The target was the UPF0145 protein SAMN04489806_1206 from Actinomycetota, possibly a single domain of it. Its site comprised the N-terminal strand, the adjoining loop, a neighboring helix face and a helical stretch nearer the C terminus.

Target sequence: MIIVTSNEIPGYRIEAVFGEVMGLTVRARDIGSQFTAGFRSLGGGELPEMTQMLYESRHEVMNRMVGEAQQRGANAVVAMRFDSSELGTTWTEVCAYGTAVVAVPLGAGETGSTPQSEWLVQQPAQNGAQPGTASPQ

Starting minibinder, 81 residues: GLLDAIEQAELVYEVDYDVPFEFPNGSEVWIFFDEDKPGEPSPNDWFFIEDKSGDEEYDEDLIEFARRMMEVMREKRRAAQ

The predicted pose of the binder on its target:
Amino acid sequence: MIIVTSNEIPGYRIEAVFGEVMGLTVRARDIGSQFTAGFRSLGGGELPEMTQMLYESRHEVMNRMVGEAQQRGANAVVAMRFDSSELGTTWTEVCAYGTAVVAVPLGAGETGSTPQSEWLVQQPAQNGAQPGTASPQ
Amino acid sequence: GLLDAIEQAELVYEVDYDVPFEFPNGSEVWIFFDEDKPGEPSPNDWFFIEDKSGDEEYDEDLIEFARRMMEVMREKRRAAQ
Repeated sequence: MIIVTSNEIPGYRIEAVFGEVMGLTVRARDIGSQFTAGFRSLGGGELPEMTQMLYESRHEVMNRMVGEAQQRGANAVVAMRFDSSELGTTWTEVCAYGTAVVAVPLGAGETGSTPQSEWLVQQPAQNGAQPGTASPQ
Repeated sequence: GLLDAIEQAELVYEVDYDVPFEFPNGSEVWIFFDEDKPGEPSPNDWFFIEDKSGDEEYDEDLIEFARRMMEVMREKRRAAQ
């Protein structure tokens, strides 16, 4: 699955738009992490446990978003953003969202093709997430 | 160029897939593998690109980097069996 923050993917055309997909989680602040953060503020250093939790939270919401996109038959997500908001003083909502699409690589002679997209078009059709490629019908 | 960046990233990021690949211009590439079949392609594998170059052709280079790096990392996962 290709995921970009831009509205388009270089070397690809968008053939279908399935709409917004999202992965989110609501997390209570870990009492241990809040406690560790207090101790680290005495030293002023980085909080490795907090950093790892943030990366894990981002991967979790990305995986949930990708799962929704895949269920719709998408092979890409464009205009992707992360968002977070506080729900009171003890909860944090972490979200990834974007537009699920079918993106098809542009072949040789097509406007906007790239060497990489031309190579991809020459490969055997192994992409089950490209509904547009079933269009010999 | 891009091949040098791939080789250097391979040497630097060989240990941890949870950290994004960061480029000098602030662009990032994130790669995720489905852990059920290490070293094999999965529909649940993804990469994410954030391009901060302001150059549209640089997005193409980041996509090729992500695809190439995924192949390198798959080979390392197979070899680590």

Every structure and binding effect described here was computed, and none was measured. In the starting model, the binder's fourth strand paired with the backbone of target Met1 and Ile3. Its second and third strands lay against the target helix bearing Tyr55 and His59, while its second helix reached target Pro10, Gln116 and Leu120. Each design was made from, and compared with, the best sequence so far, called the template.

Phenylalanine 47 to serine and glutamate 60 to asparagine, when placed in the starting template, left predicted binding about where it was. On the fourth strand, Ser47 gave up packing against target Ile2 but kept the hydrogen bonds to target Met1 and Ile3, which need only backbone atoms. On the second helix, Asn60 still touched target Thr114 and now hydrogen-bonded to Gln116. A loss and a gain may have canceled, or both may have been minor. Neither mutation was kept.

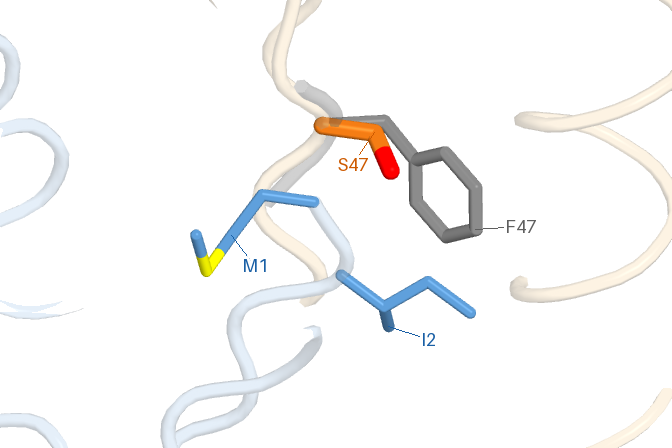
Phenylalanine 47 to serine beside target Met1 and Ile2, with the old side chain gray, the new one orange and target residues blue. These views use one predicted model apiece and draw its polar contacts as dashes; a bond that most other predictions lack is treated as absent in the text.

In the variant combining aspartate 18 to leucine with phenylalanine 48 to isoleucine, predicted recognition of the target was poorer than in the template. Binder Asp18, on the second strand, had rested against target His59, and Phe48, on the fourth, against target Ile3, Val4, Thr5, Met62 and Met80. The variant could not be placed reliably. Isoleucine may have underfilled that largely nonpolar pocket, although the two mutations were not tested separately.

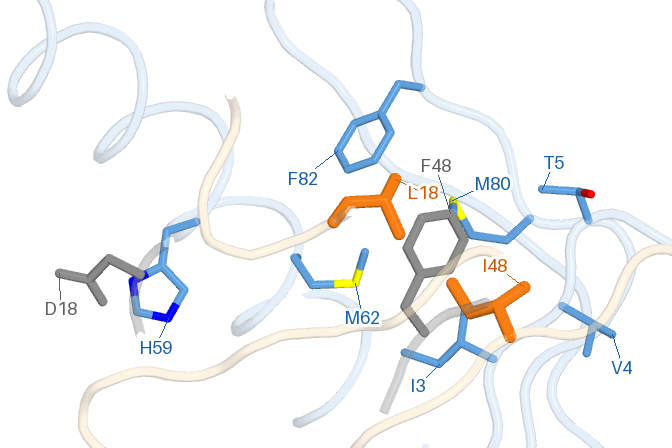
Phenylalanine 48 to isoleucine and aspartate 18 to leucine, with target residues including Ile3, His59, Met62 and Met80.

The aspartate 59 to leucine form of the binder was predicted to grip the target more tightly, and it became the template. Both side chains, projecting from the second helix, met target Pro10. The gain probably lay in the quality of that contact, since leucine can cover a proline ring with nonpolar surface, whereas a carboxylate prefers water.

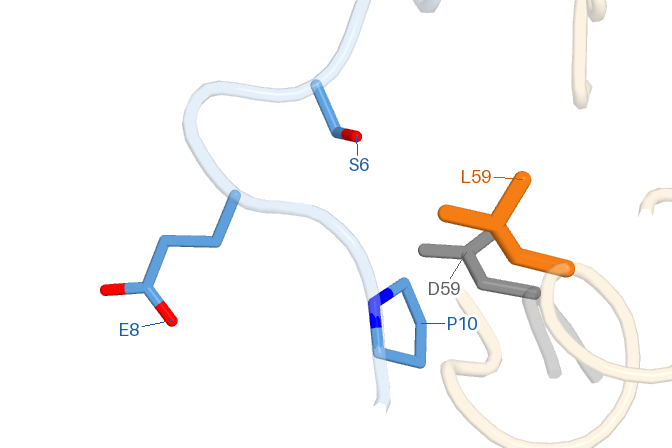
Aspartate 59 to leucine near target Ser6, Glu8 and Pro10.

The arginine 67 to phenylalanine variant was expected to bind more tightly than the template, and it was carried forward. Farther along the second helix, Arg67 had hydrogen-bonded to target Tyr12 and leaned on Leu120. Phenylalanine lost that bond but nestled among target Ile2, Gln116, Leu120 and Pro131, while binder Ile63 gained contact with target Gln116. An aromatic ring seemed to suit this mostly hydrophobic patch better than a flexible, charged side chain.

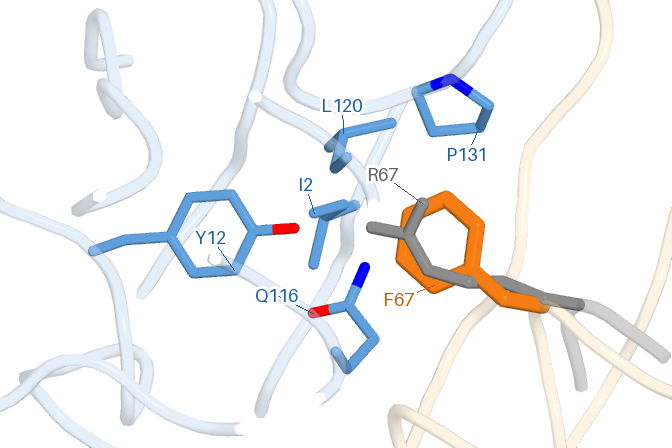
Arginine 67 to phenylalanine among target Ile2, Tyr12, Gln116, Leu120 and Pro131.

By the model's reckoning, the aspartate 45 to tyrosine variant was a weaker binder than the template. This loop position kept its backbone hydrogen bond to target Met1, but nearby binder Pro43 lost its backbone bond to target Gln70. Aspartate often stabilizes turns, so the bulky replacement may have disturbed the loop leading into the fourth strand.

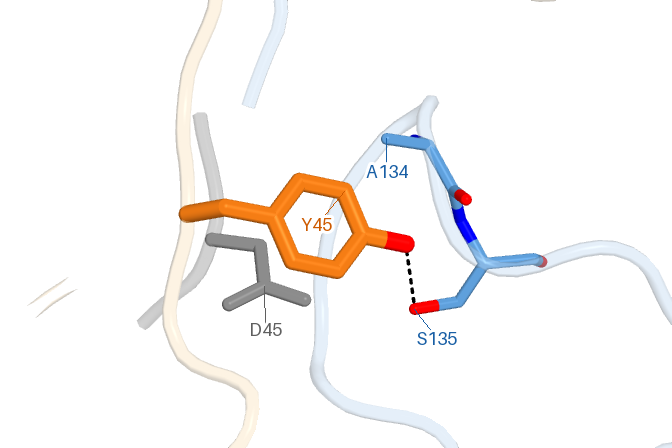
Aspartate 45 to tyrosine with target Ala134 and Ser135.

Glutamate 50 to histidine together with glutamate 71 to tryptophan strongly disfavored predicted binding. On the fourth strand, His50 touched target Thr5 as glutamate had. On the second helix, Glu71 had lacked a steady partner, and tryptophan only grazed target Pro131, Ala134 and Ser135. Binder Glu28 gained a salt bridge to target Arg58, binder Phe32 moved from target Asn63 to His59, and binder Ile63 left target Gln116. These rearrangements did not clearly explain so large a drop, and neither mutation could be blamed alone.

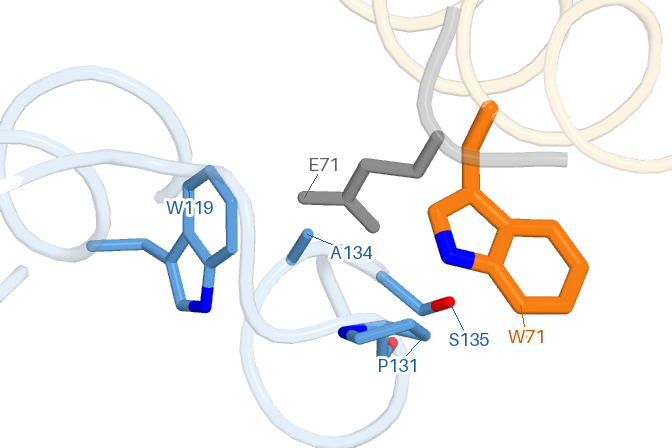
Glutamate 71 to tryptophan near target Trp119, Pro131, Ala134 and Ser135.

Isoleucine 63 to histidine, when placed in the template, shifted predicted binding sharply for the worse. Ile63, on the second helix, had packed against target Gln116, and the variant yielded no trustworthy binding arrangement. A polar ring may fit poorly where an aliphatic side chain had sat between binder Leu59 and Phe67.

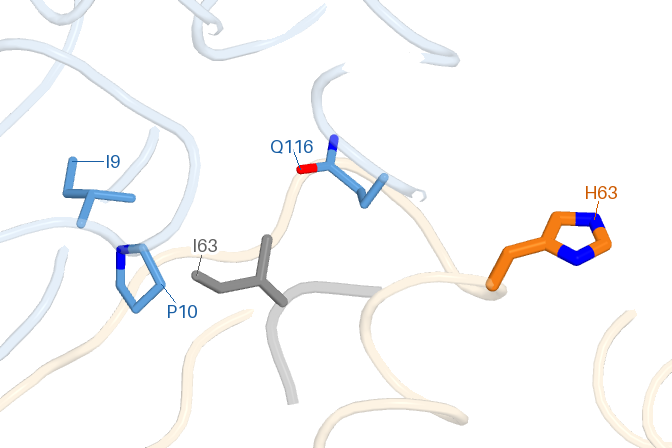
Isoleucine 63 to histidine, overlaid on the earlier design's pose, with target Ile9, Pro10 and Gln116.

In the glutamate 71 to arginine variant, computed recognition of the target was about equal to that of the template, which was retained. Arginine merely brushed target Trp119, where glutamate had made no lasting contact. Tolerance of a charge reversal suggested that this position lay at the exposed rim of the interface.

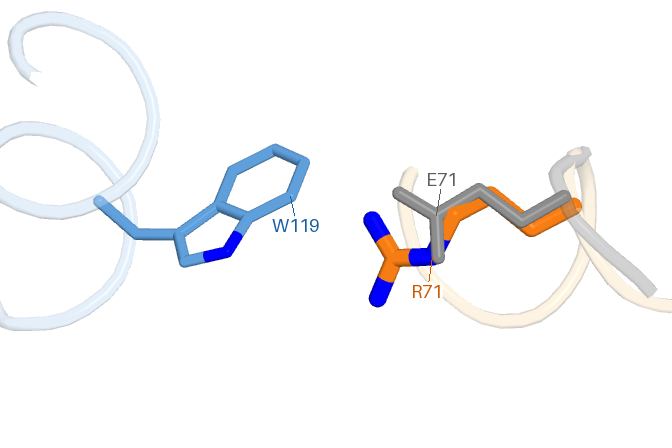
Glutamate 71 to arginine beside target Trp119.

The glutamate 7 to aspartate form gripped the target about as tightly in the model and was not adopted. On the binder's first helix, neither residue made steady contact with the target, so shortening the side chain while keeping its charge presumably changed little.

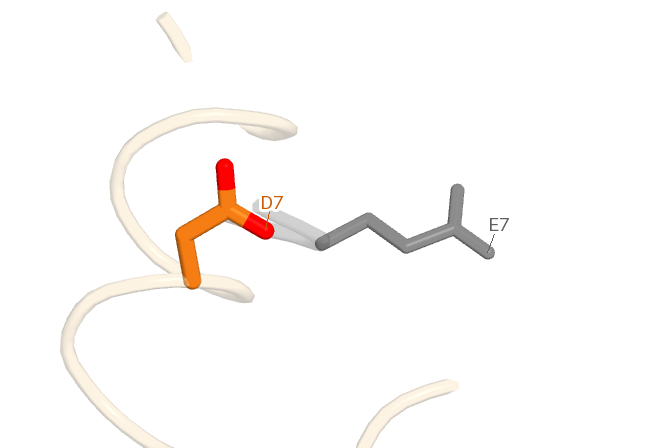
Glutamate 7 to aspartate, with the old binder overlaid on the new pose and no target residue near enough to draw.

The glutamate 22 to tyrosine variant was expected to bind about as well as the template. On the second strand, glutamate had only skimmed target Tyr55, whereas tyrosine hydrogen-bonded to it. Such a bond may gain little if it just replaces bonds to water. The template was unchanged.

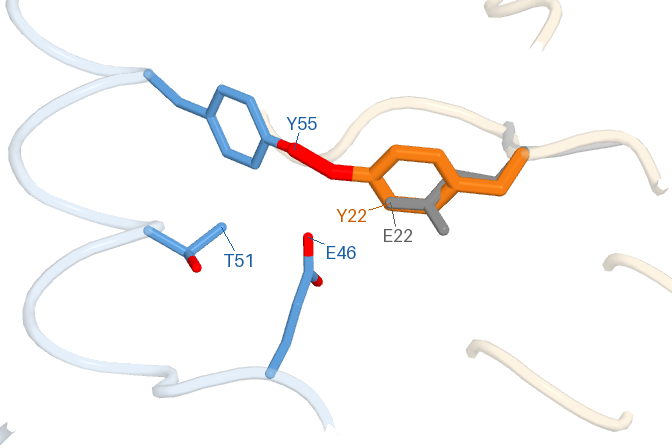
Glutamate 22 to tyrosine with target Glu46, Thr51 and Tyr55.

By the model's reckoning, the proline 41 to tyrosine variant was about as good a binder as the template, and it was set aside. Proline in this binder loop had touched target Ala129, and tyrosine extended the contact to Gly128 and Gln130. That part of the target's tail may be too flexible to reward extra packing.

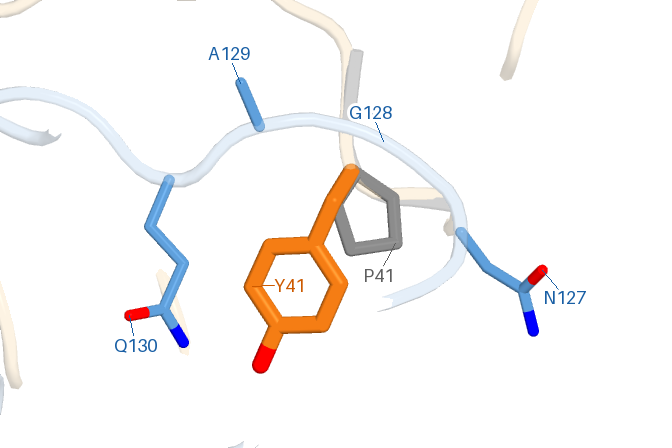
Proline 41 to tyrosine beside target Asn127, Gly128, Ala129 and Gln130.

Tryptophan 46 to leucine, within the binder's fourth strand, strongly disfavored modelled binding. Tryptophan had packed against target Met1, Ile3, His59, Met62 and Val66 and hydrogen-bonded to Asn63. Leucine kept only Met1, Ile3 and Val66. Binder Phe32 moved from target Asn63 to His59 and Met62, binder Trp30 lost target His59, and binder Asn44 lost its bond to target Gln70. The indole apparently bridged the target's strand and helix, using a breadth and a hydrogen-bond donor that the leucine side chain lacks.

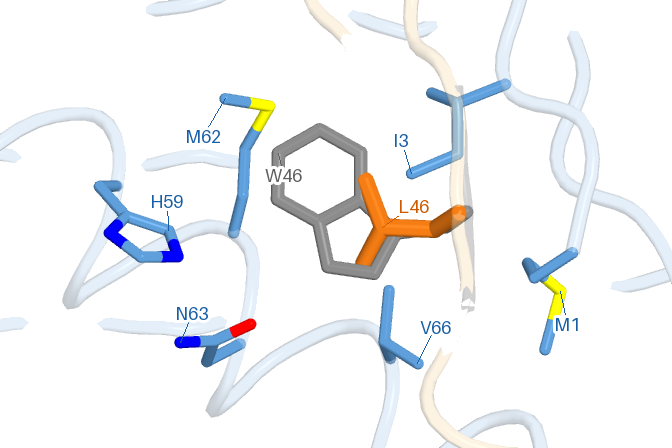
Tryptophan 46 to leucine among target Met1, Ile3, His59, Met62, Asn63 and Val66.

Phenylalanine 32 to serine and glutamate 60 to alanine, when placed in the template, shifted predicted binding favorably, and both were kept. On the third strand, position 32 traded packing against target Asn63 for a hydrogen bond to His59. Ala60 only lightly touched target Pro10 and Thr114, against which glutamate had packed. Binder Pro43 gained target Gly128, while binder Asn44 and Ile63 lost target Gln70 and Gln116, respectively. The benefit could have come from the new bond, from removing a charge beside the target's proline, or from both.

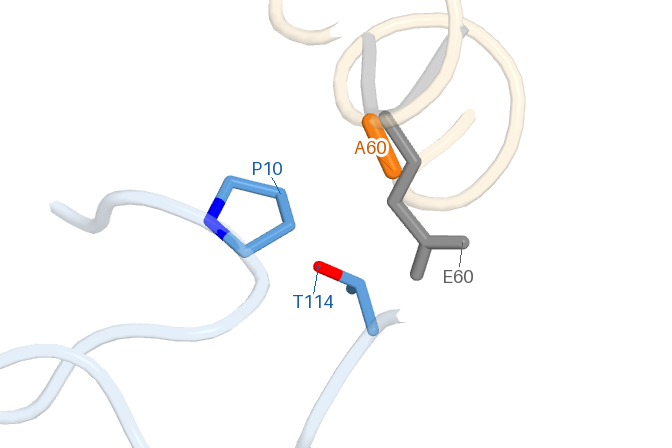
Glutamate 60 to alanine near target Pro10 and Thr114.

In the variant pairing glutamate 56 to aspartate with leucine 59 to arginine, predicted recognition was poorer than in the template. On the second helix, the shorter Asp56 nearly lost touch with target Pro10, while Arg59 kept that contact and added target Ser6. Contacts also changed elsewhere, with binder Asn44 regaining target Gln70 and binder Asp18 losing target His59, among others. Returning a charge to position 59 was a plausible cost, but its effect was not isolated.

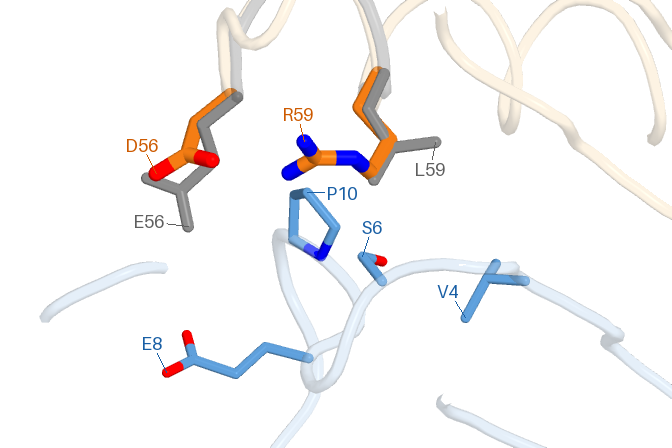
Leucine 59 to arginine and glutamate 56 to aspartate with target Val4, Ser6, Glu8 and Pro10.

The leucine 59 to valine form was predicted to grip the target far less tightly. Valine still met target Pro10, but the binder shifted, and its Pro43, Phe47 and Glu56 lost target Gly128, Pro131 and Pro10, respectively. Nonpolar character alone therefore seemed insufficient. Valine is shorter than leucine and less comfortable in a helix, and either property could have mattered.

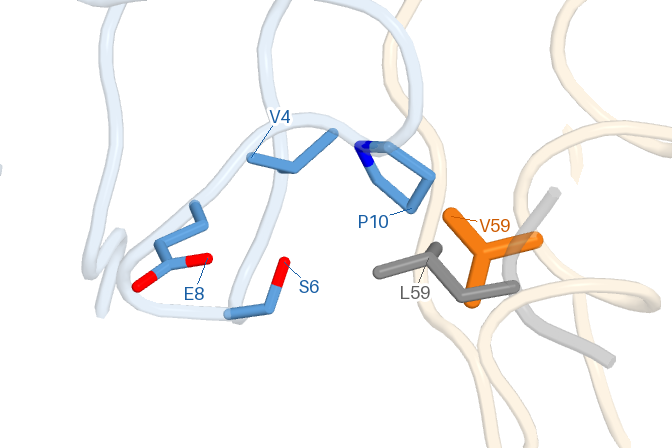
Leucine 59 to valine with target Val4, Ser6, Glu8 and Pro10.

The proline 20 to valine variant was expected to bind more tightly than the template, and it was adopted. Proline, on the second strand, had rested on target Tyr55, whereas valine had no steady target contact. The binder shifted, its Asp18 leaving target His59 to pack against and hydrogen-bond with Tyr55. Binder Asn44 regained target Gln70, while contacts with target Gly128 and Pro131 lapsed. The gain was probably indirect, since valine favors strands and supplies the backbone NH that proline lacks.

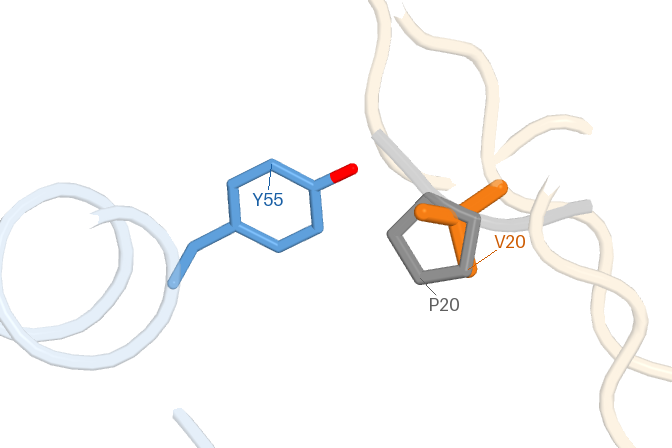
Proline 20 to valine near target Tyr55.

That design was the best overall, with predicted binding far better than at the start and a confidently modelled interface. It carried proline 20 to valine, phenylalanine 32 to serine, aspartate 59 to leucine, glutamate 60 to alanine and arginine 67 to phenylalanine.

Final sequence: GLLDAIEQAELVYEVDYDVVFEFPNGSEVWISFDEDKPGEPSPNDWFFIEDKSGDEEYLADLIEFAFRMMEVMREKRRAAQ

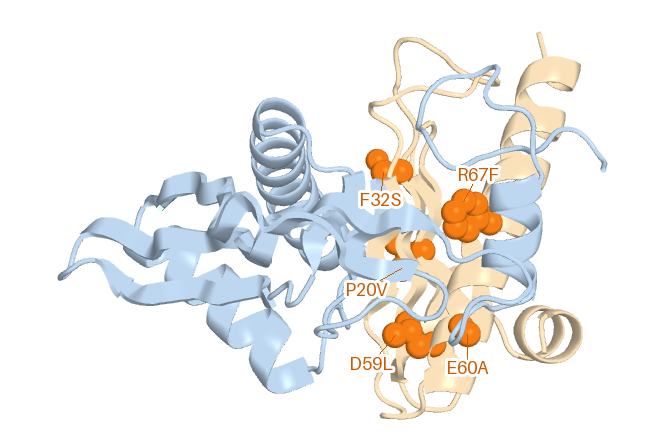
The final complex, with the target pale blue, the binder pale orange and side chains that differ from the start as orange spheres.

For this target, the predictions favored a binder whose backbone at positions 45, 47 and 49 paired with target Met1, Ile3 and Thr5. Large aromatic side chains accompanied that pairing: binder Trp46 between the target's strand and helix, Phe48 (tested only in a double mutation) against target Met62 and Met80, and the unvaried Trp30 on the helix face. On the binder's second helix, they favored leucine at 59 against target Pro10, isoleucine over histidine at 63, and phenylalanine at 67 against target Ile2 and Leu120. They also preferred a strand-forming valine at binder position 20 and, as a pair, small residues at 32 and 60.

The predictions argued against shrinking binder Trp46, putting tyrosine in place of Asp45, using valine or a charged residue at 59, and combining His50 with Trp71. Extra peripheral contacts from binder positions 22 and 41 brought no predicted advantage.